Designing a minibinder against a fungal glutathione S-transferase

An isoleucine near the target's C-terminus stands out at this site, with several binder side chains gathered around it. The target is a glutathione S-transferase from leotiomyceta, and the binder is a 68-residue helical miniprotein. All structures and binding changes here are computational predictions, not observations.

Target: MSSTSKLPLKLWYSPGACSIAAHITLLEAGLQPELIRIEFADMTEEFARLNPKRKVPVLAVGDQVITEMPAILTAISSLSPDRKLMGKDTLETVRAYEWLNYLSGTLHGQGYGGLWRPGRFVNDASVYPLVKEKARQTIKDCYTFIDGKLKEANTAYSVGDSFTGVDAFLLVFYLWGIRIKIDMDAGYPSYAALAHKLLERESVIAGRKVHVRMTQEIVG

Starting binder: GYTEDDLIWIRQQIKNVKDDPYAMLPFLQALLEEVERQGTSDLNRRRAYITKLAIRAAEEEIVFLELT

Modelled complex:
């Protein structure tokens, strides 16, 4: 019985990427994964065999390799079901899934994908500034929606009154907003209030120590 | 390690490429070769060291962009 609770857990990550949300959620689950930083030299052949989509995070639970953030967070929740990391009941789980699809598809895929990877949308590099301009507007529209949804819900966390993996994912986008020079505190006060509370959690403090960007330290 | 003066120096060197890690990496590789060509003074050793750290930072950012 207890042998399944001791299956090897591996998390492939890159500092600054959304993979920190998976790490934070694992820590909230009371789990300690082996952390595997993707190195520049190794990112082509070996990583592509692990995940042909060439994205982080990737979670291995024993021999099961799981990709896509919503699936990864769901898997982590199933490993510690008493922690309710995907909601306390069926409706909260549906609302968590609703959040995760919005965050992964619209904010991450359309917004930040357009801003940081405009070549995913157009072949002509001369058009990249137009793609990035639209993407930045998409990101801000998403932040307005998120802030309004959090304000209307008026719960301690994004899904009810307890931490879920949705909160970890939301924290990533809050910090990315700061990274792209949006005044998140002034523009999105309910979102900022949630993020500030999340930043005090032990899992977040520990995760952020691991996921420090060298660019921030060296380049500025 | 490195000093605050080393950070100031490397940031000045890369100021025109710091927002594009795909441009920053080859620039830094060329800078490292030039610094190493200038000799083994304490100053050049520190400059080589901080340049190598900047190379790793550019590489890390490329990994982020490719895998995000």
């Amino acid at each position: 019985m207890s042998s399944t609770s001791k299956l090897p857990l591996k998390l492939w990550y890159s500092p600054g990427a959304c993979s920190i949300a998976a790490h934070i959620t694992l820590l909230e689950a009371g789990l300690q994964p082996e952390l595997i930083r993707i190195e520049f030299a190794d990112m082509t052949e070996e990583f592509a065999r692990l995940n042909p989509k060439r994205k982080v995070p990737v979670l291995a639970v024993g021999d099961q390799v799981i990709t896509e953030m919503p699936a990864i967070l769901t898997a982590i929740s199933s490993l510690s079901p008493d922690r309710k990391l995907m909601g306390k009941d069926t409706l909260e789980t549906v609302r968590a899934y609703e959040w995760l699809n919005y965050l992964s598809g619209t904010l991450h895929g359309q917004g930040y994908g357009g801003l940081w990877r405009p070549g995913r949308f157009v072949n002509d590099a001369s058009v990249y500034p137009l793609v990035k301009e639209k993407a930045r507007q998409t990101i801000k529209d998403c932040y307005t929606f998120i802030d309004g949804k959090l304000k209307e819900a008026n719960t301690a966390y994004s899904v009810g009154d307890s931490f879920t993996g949705v909160d970890a994912f939301l924290l990533v986008f809050y910090l990315w907003g700061i990274r792209i020079k949006i005044d998140m505190d002034a523009g999105y006060p309910s979102y900022a209030a949630l993020a500030h509370k999340l930043l005090e959690r032990e899992s977040v403090i520990a995760g952020r120590k691991v996921h420090v960007r060298m660019t921030q330290e060296i380049v500025g | 390690g490195y000093t605050e003066d080393d950070l100031i120096w490397i940031r000045q060197q890369i100021k025109n490429v710091k927002d594009d890690p795909y441009a920053m990496l080859p620039f830094l590789q060329a800078l490292l070769e030039e610094v190493e060509r200038q000799g083994t003074s304490d100053l050049n050793r520190r400059r080589a060291y901080i340049t190598k750290l900047a190379i790793r930072a550019a590489e890390e950012e490329i990994v982020f962009l490719e895998l995000t």

That isoleucine is I218, in the target's tail, M214 to G220. The binder's third helix runs past it toward target F40, W116 and R179. Mutations always refer to the binder, and each is made on the working design, the best so far.

The first design is K18Q+L53P+E66A. K18 grazes target V219, L53 rests on I218, and E66 lies against M43 while its backbone hydrogen-bonds to R117. With these mutations, the complex is predicted to form far less readily. Q18 still grazes V219, P53 only brushes M214, and A66 keeps just the backbone bond. Proline inside helix 3 is the likeliest culprit, though it isn't tested alone.

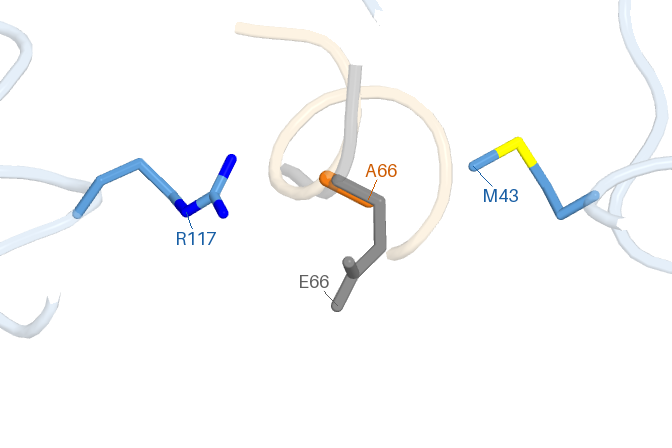
E66A beside target M43 and R117, with the old side chain gray, the new one orange and target residues blue. The close-ups each come from a single predicted structure, whose polar contacts are dashed; the discussion ignores those that don't recur across predictions.

Next is I14V+T40G. I14 sits against target V219, while T40 is a loop residue with no lasting target contact. Computationally, this binder compares favorably with the start, and it becomes the working design. V14 only skims V219, G40 stays off the interface, and binder A57 now nestles against target T215. The helix may seat better, but neither mutation can be credited separately.

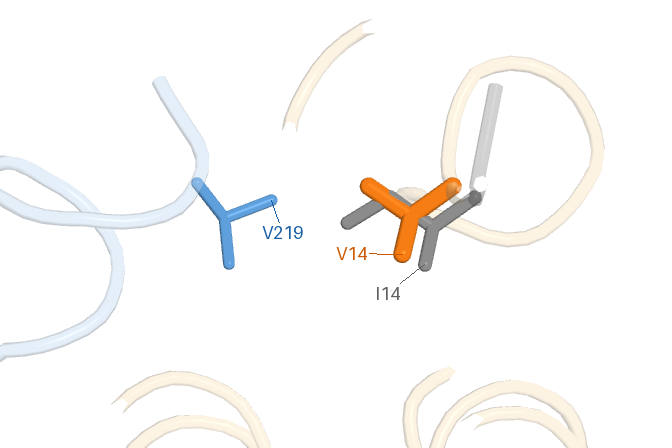
I14V next to target V219.

E59F+F64Y changes helix 3, where E59 leans on target F40 and F64 is surrounded by G16, A17, W116, W176 and R179. If tested, it should come out far behind the working design. No reliable binding pose emerges. Tyrosine's hydroxyl may fit poorly in that largely nonpolar hollow, although F59 could also be responsible.

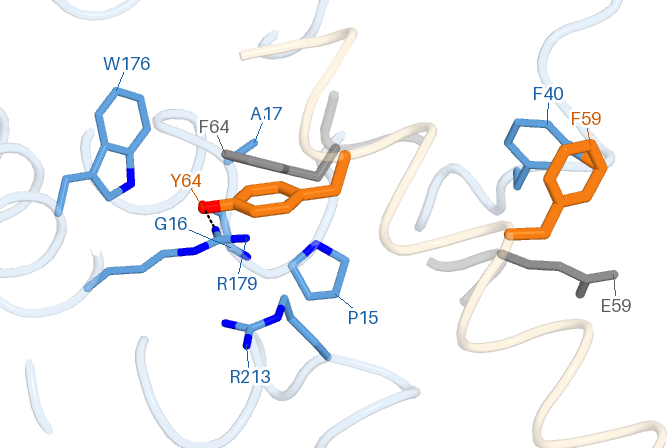
F64Y and E59F with target P15, G16, A17, F40, W176, R179 and R213.

A54N replaces an alanine in light contact with target I218 and V219. The complex is expected to form much less readily. N54 just reaches I218, but binder Y2 and L7 lose that residue, and R11 loses its hydrogen bond to the target's E217 backbone. A larger, polar side chain probably crowds the groove that holds the tail.

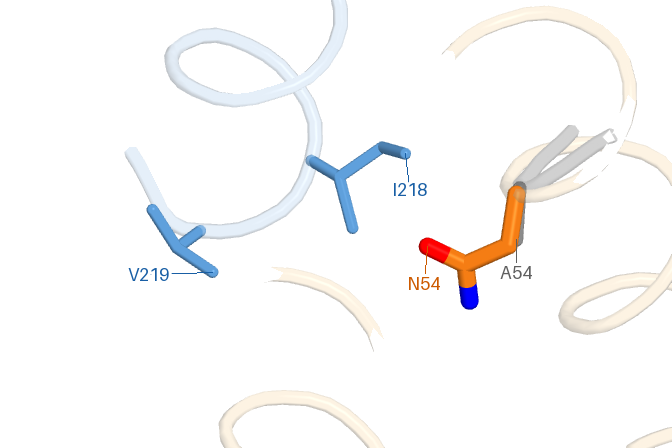
A54N beside target I218 and V219.

T68P alters the last residue, which touches target W116 and hydrogen-bonds through its backbone to R120. Modelled binding is more favorable, so this is the new working design. P68 keeps the R120 bond and leaves W116, and the pose shifts. Binder D19 gains a salt bridge to target K181, and R11 reaches G220. E59 leaves target F40, while E60 loses P15 and its bond to the M214 backbone, and approaches the like-charged E39. Proline may stiffen the binder's end in a way that favors this arrangement.

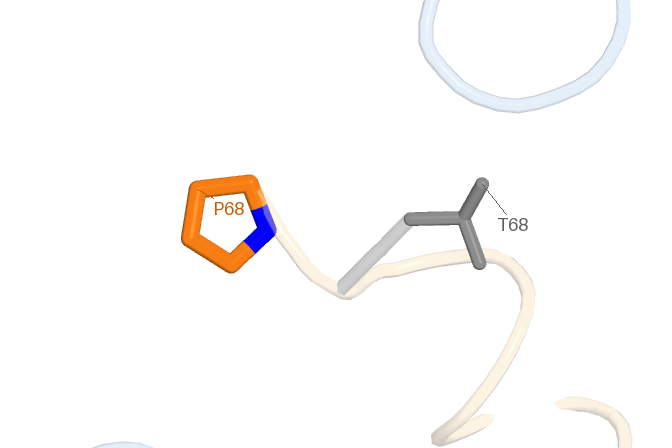
T68P, with the old binder overlaid on the new pose and no target residue near enough to draw.

Q12R+E33A changes two helical residues, neither in steady contact with the target. It should finish behind the working design. The new residues don't engage the target either, but the pose moves: binder Y2 loses a hydrogen bond to target E217 and R11 leaves G220, while E59 regains F40. The added positive charge might matter, but the contacts offer no clear explanation.

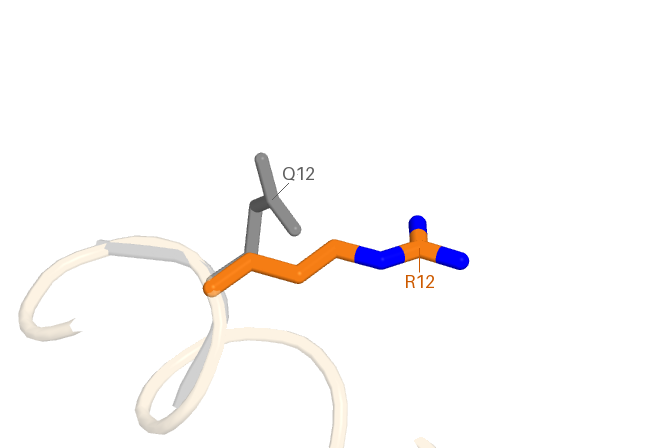
Q12R, with the old binder overlaid on the new pose and no target residue within drawing range.

In N16D+A30G+V63T, only V63 starts at the interface, against target F40 and A41. The complex is predicted to form more readily, and all three mutations carry forward. T63 keeps the same neighbors, D16 and G30 stay clear of the target, and binder E61 and the A57 backbone gain hydrogen bonds to target T215. Those bonds plausibly help, though which mutation brings them about is unclear.

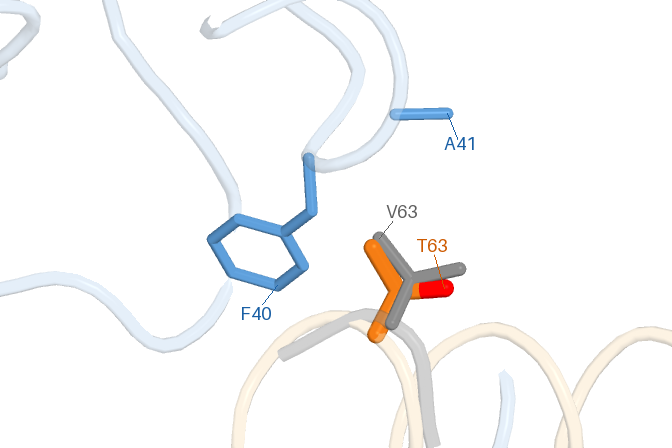
V63T against target F40 and A41.

L53D+R56V+L67R comes next. L53 covers target M214 and I218, R56 lies along M214, and L67 now sits among F40, M43 and R117. In the calculation, this binder compares very unfavorably with the working design, and it has no dependable pose. Putting charges in place of both leucines probably spoils their hydrophobic contacts, and R67 may also repel target R117.

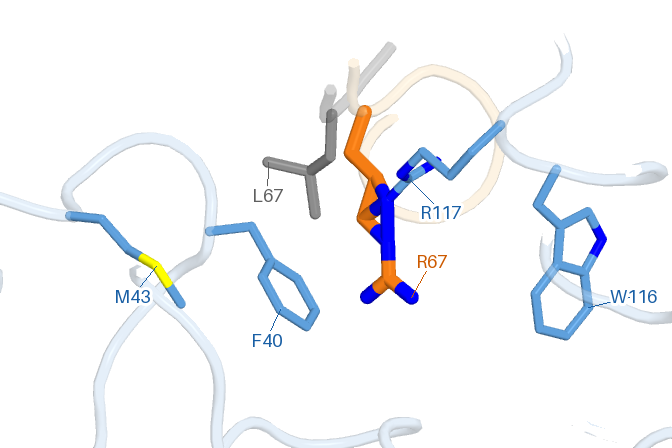
L67R with target F40, M43, W116 and R117.

Now take E60N+L65I+P68E. E60 forms a salt bridge with target R37 and again bonds to the M214 backbone, L65 brushes W116 and R117, and the P68 backbone bonds to R120. This design should trail by a wide margin. N60 turns to hydrogen-bond with target E39 and the backbone of F40 and A41, I65 changes little, and E68 loses the R120 bond. Binder R56 gains a salt bridge to target D42, but A57 loses its T215 bond. The new polar contacts apparently don't repay the lost ones.

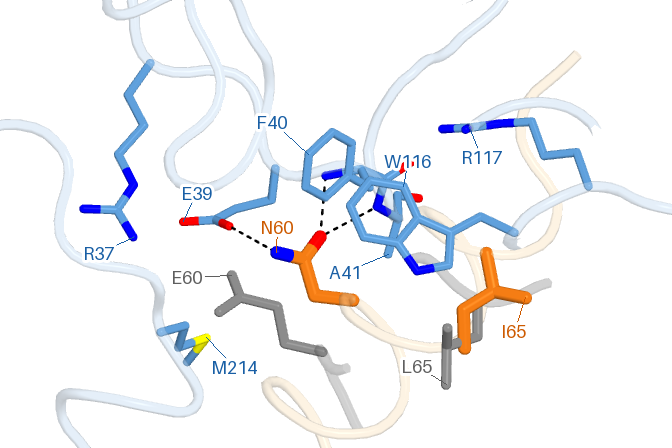
E60N and L65I with target R37, E39, F40, A41, W116, R117 and M214.

K18Y+A57E+E60K replaces a lysine near target K181, an alanine tucked against M214 and T215, and the glutamate paired with R37. Complex formation is predicted to be far poorer, with no trustworthy pose. Glutamate probably lacks room at 57, and lysine at 60 would face a positive charge, but the three effects can't be separated.

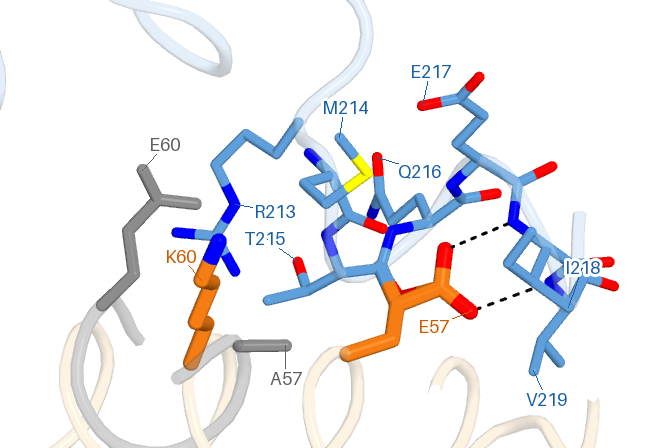
A57E and E60K along the target's tail, R213 to V219.

In R11L+F64E, the outgoing arginine hydrogen-bonds to the backbone of target E217 and I218, and the phenylalanine contacts F40, W116 and R179. Computed binding is much less favorable, and the model cannot place the binder with confidence. Leucine can't make those side-chain bonds and glutamate is a poor substitute for an aromatic ring, so either could be costly.

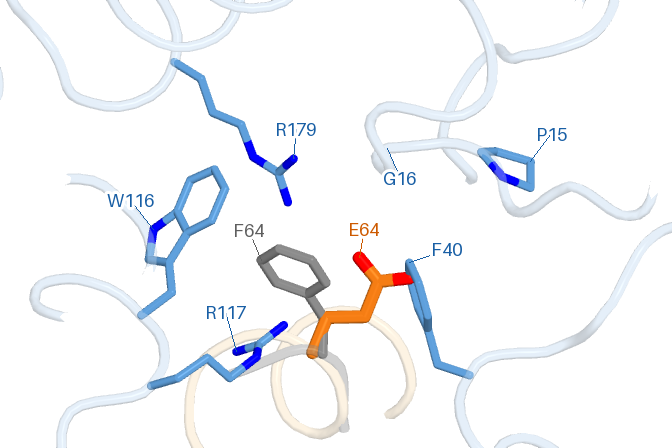
F64E overlaid on the earlier pose, with target P15, G16, F40, W116, R117 and R179.

L67E changes only the leucine lying against target F40, M43 and R117. If tested, it should land far behind the working design. E67 makes a salt bridge and a backbone hydrogen bond with R117 but gives up F40 and M43, and binder A57 loses its T215 bond. Hydrophobic contact seems worth more here than an ion pair.

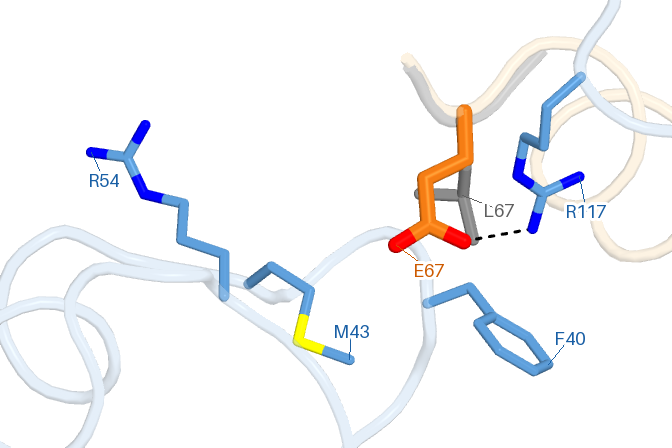
L67E with target F40, M43, R54 and R117.

L7A+E60F+E61L involves L7, which touches target I218, E60, which pairs with R37, and E61, which pairs with R179 and R213 and bonds to T215. The complex is expected to form far less readily, and no convincing pose is found. Leaving those arginines without acidic partners is a likely cause, perhaps compounded by thinner cover over I218.

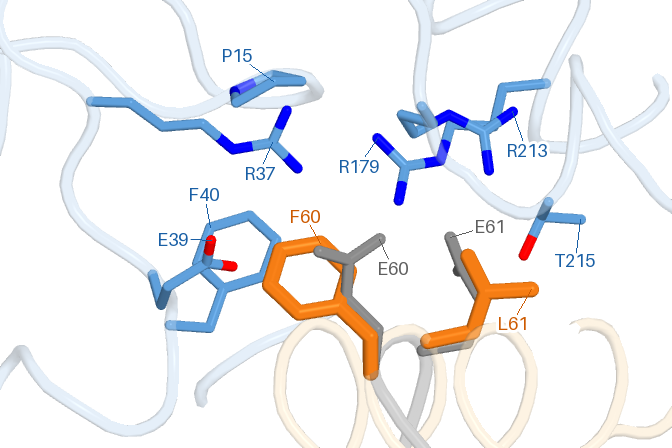
E60F and E61L overlaid on the earlier pose, with target P15, R37, E39, F40, R179, R213 and T215.

L53V+E60M trims the leucine spanning target M214 and I218 and replaces the partner of R37. Computationally, it binds less favorably than the working design. V53 reaches only I218, and M60 rests on M214 with no salt bridge. Binder I50 also loses I218, R11 loses G220, and A57 loses its T215 bond, suggesting a looser hold on the tail.

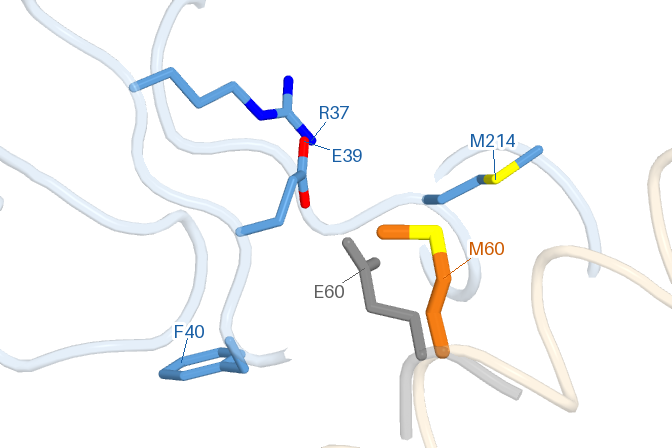
E60M with target R37, E39, F40 and M214.

K18S+D19W+F64Y changes the two loop residues near target K181, where D19 makes its salt bridge, and the ring set against F40, W116 and R179. It should fall far behind, and its pose is unresolved. Both designs containing Y64 fare badly, which casts suspicion on the hydroxyl, but the loop mutations could account for this result too.

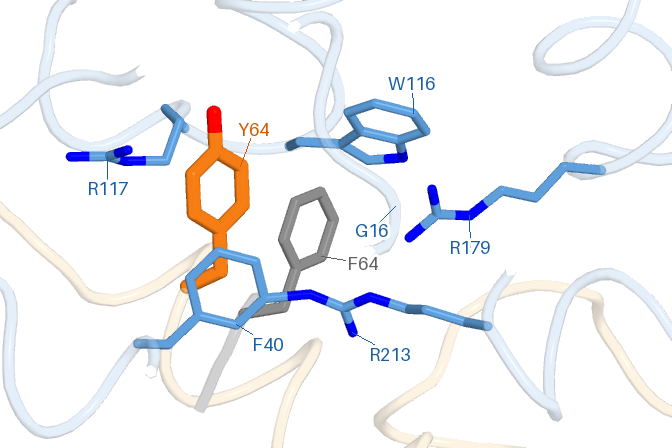
F64Y with target G16, F40, W116, R117, R179 and R213.

In I10V+Q12E+G40D, I10 glances off target I218, while Q12 and G40 have no persistent target contact. The complex is predicted to form about as readily, and the working design stays as it is. V10 keeps the glancing contact and neither acid engages the target, which fits these positions being peripheral.

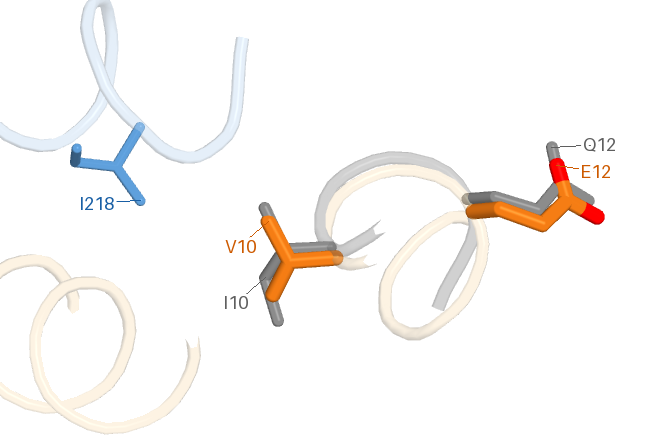
I10V and Q12E, with target I218.

K18I replaces the lysine that sits near the like charge of target K181. Modelled binding is far less favorable. I18 settles against target V219, so an apparent repulsion gives way to a hydrophobic contact, and the contacts don't explain the loss. Lysine may help the binder's loop keep its shape, which would fit the poor showing of every design that replaces it.

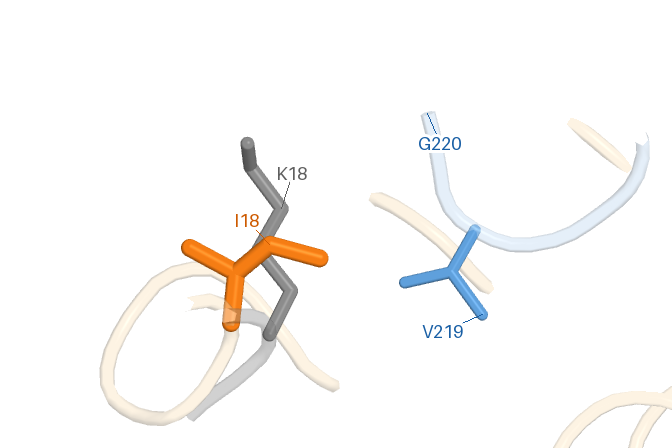
K18I beside target V219 and G220.

Y2F removes the hydroxyl from a tyrosine that hydrogen-bonds to target E217 and rests on I218. If tested, it should come out behind the working design. F2 keeps I218 but loses the hydrogen bond, and binder P68 loses its bond to target R120. The hydroxyl probably helps hold the target's tail in position.

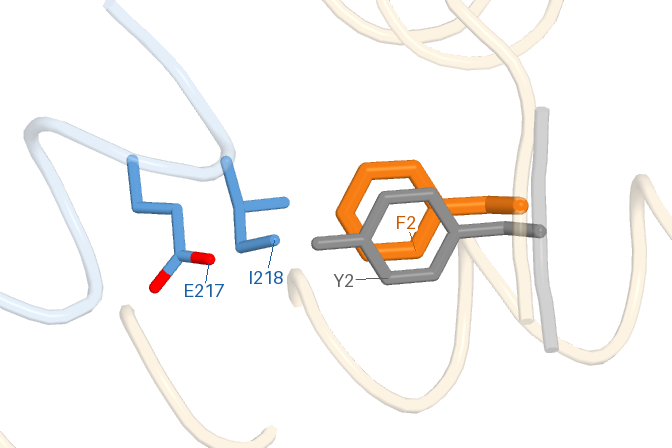
Y2F with target E217 and I218.

The best design overall carries I14V+N16D+A30G+T40G+V63T+T68P. It is predicted to bind far better than the start, with a confidently modelled interface.

Final binder: GYTEDDLIWIRQQVKDVKDDPYAMLPFLQGLLEEVERQGGSDLNRRRAYITKLAIRAAEEEITFLELP

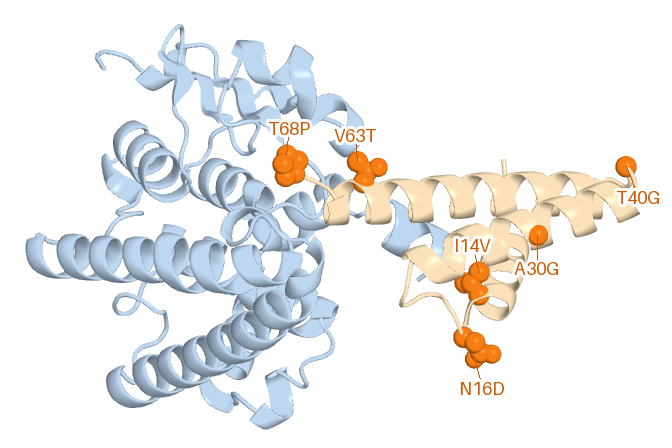
The final complex, with the target pale blue, the binder pale orange and side chains changed from the start as orange spheres.

The predictions favor a binder that cradles the target's tail. Binder L7, M24, I50 and L53 give nonpolar cover to target M214, I218 and V219, while Y2 and R11 supply hydrogen bonds. Small residues at 54 and 57 appear to let the tail sit close. Toward target F40, they favor leucine at 67 and proline at 68, and threonine suits 63. F64 and the acids D19, E60 and E61, which face target K181, R37, R179 and R213, also look worth keeping, though they are only replaced in combinations.

The clearest things to avoid, each predicted to hurt on its own, are asparagine at 54, glutamate at 67, isoleucine at 18 and loss of the Y2 hydroxyl. Proline within helix 3 and tyrosine at 64 are suspect as well. A new salt bridge or hydrophobic contact does not by itself make a better predicted binder here.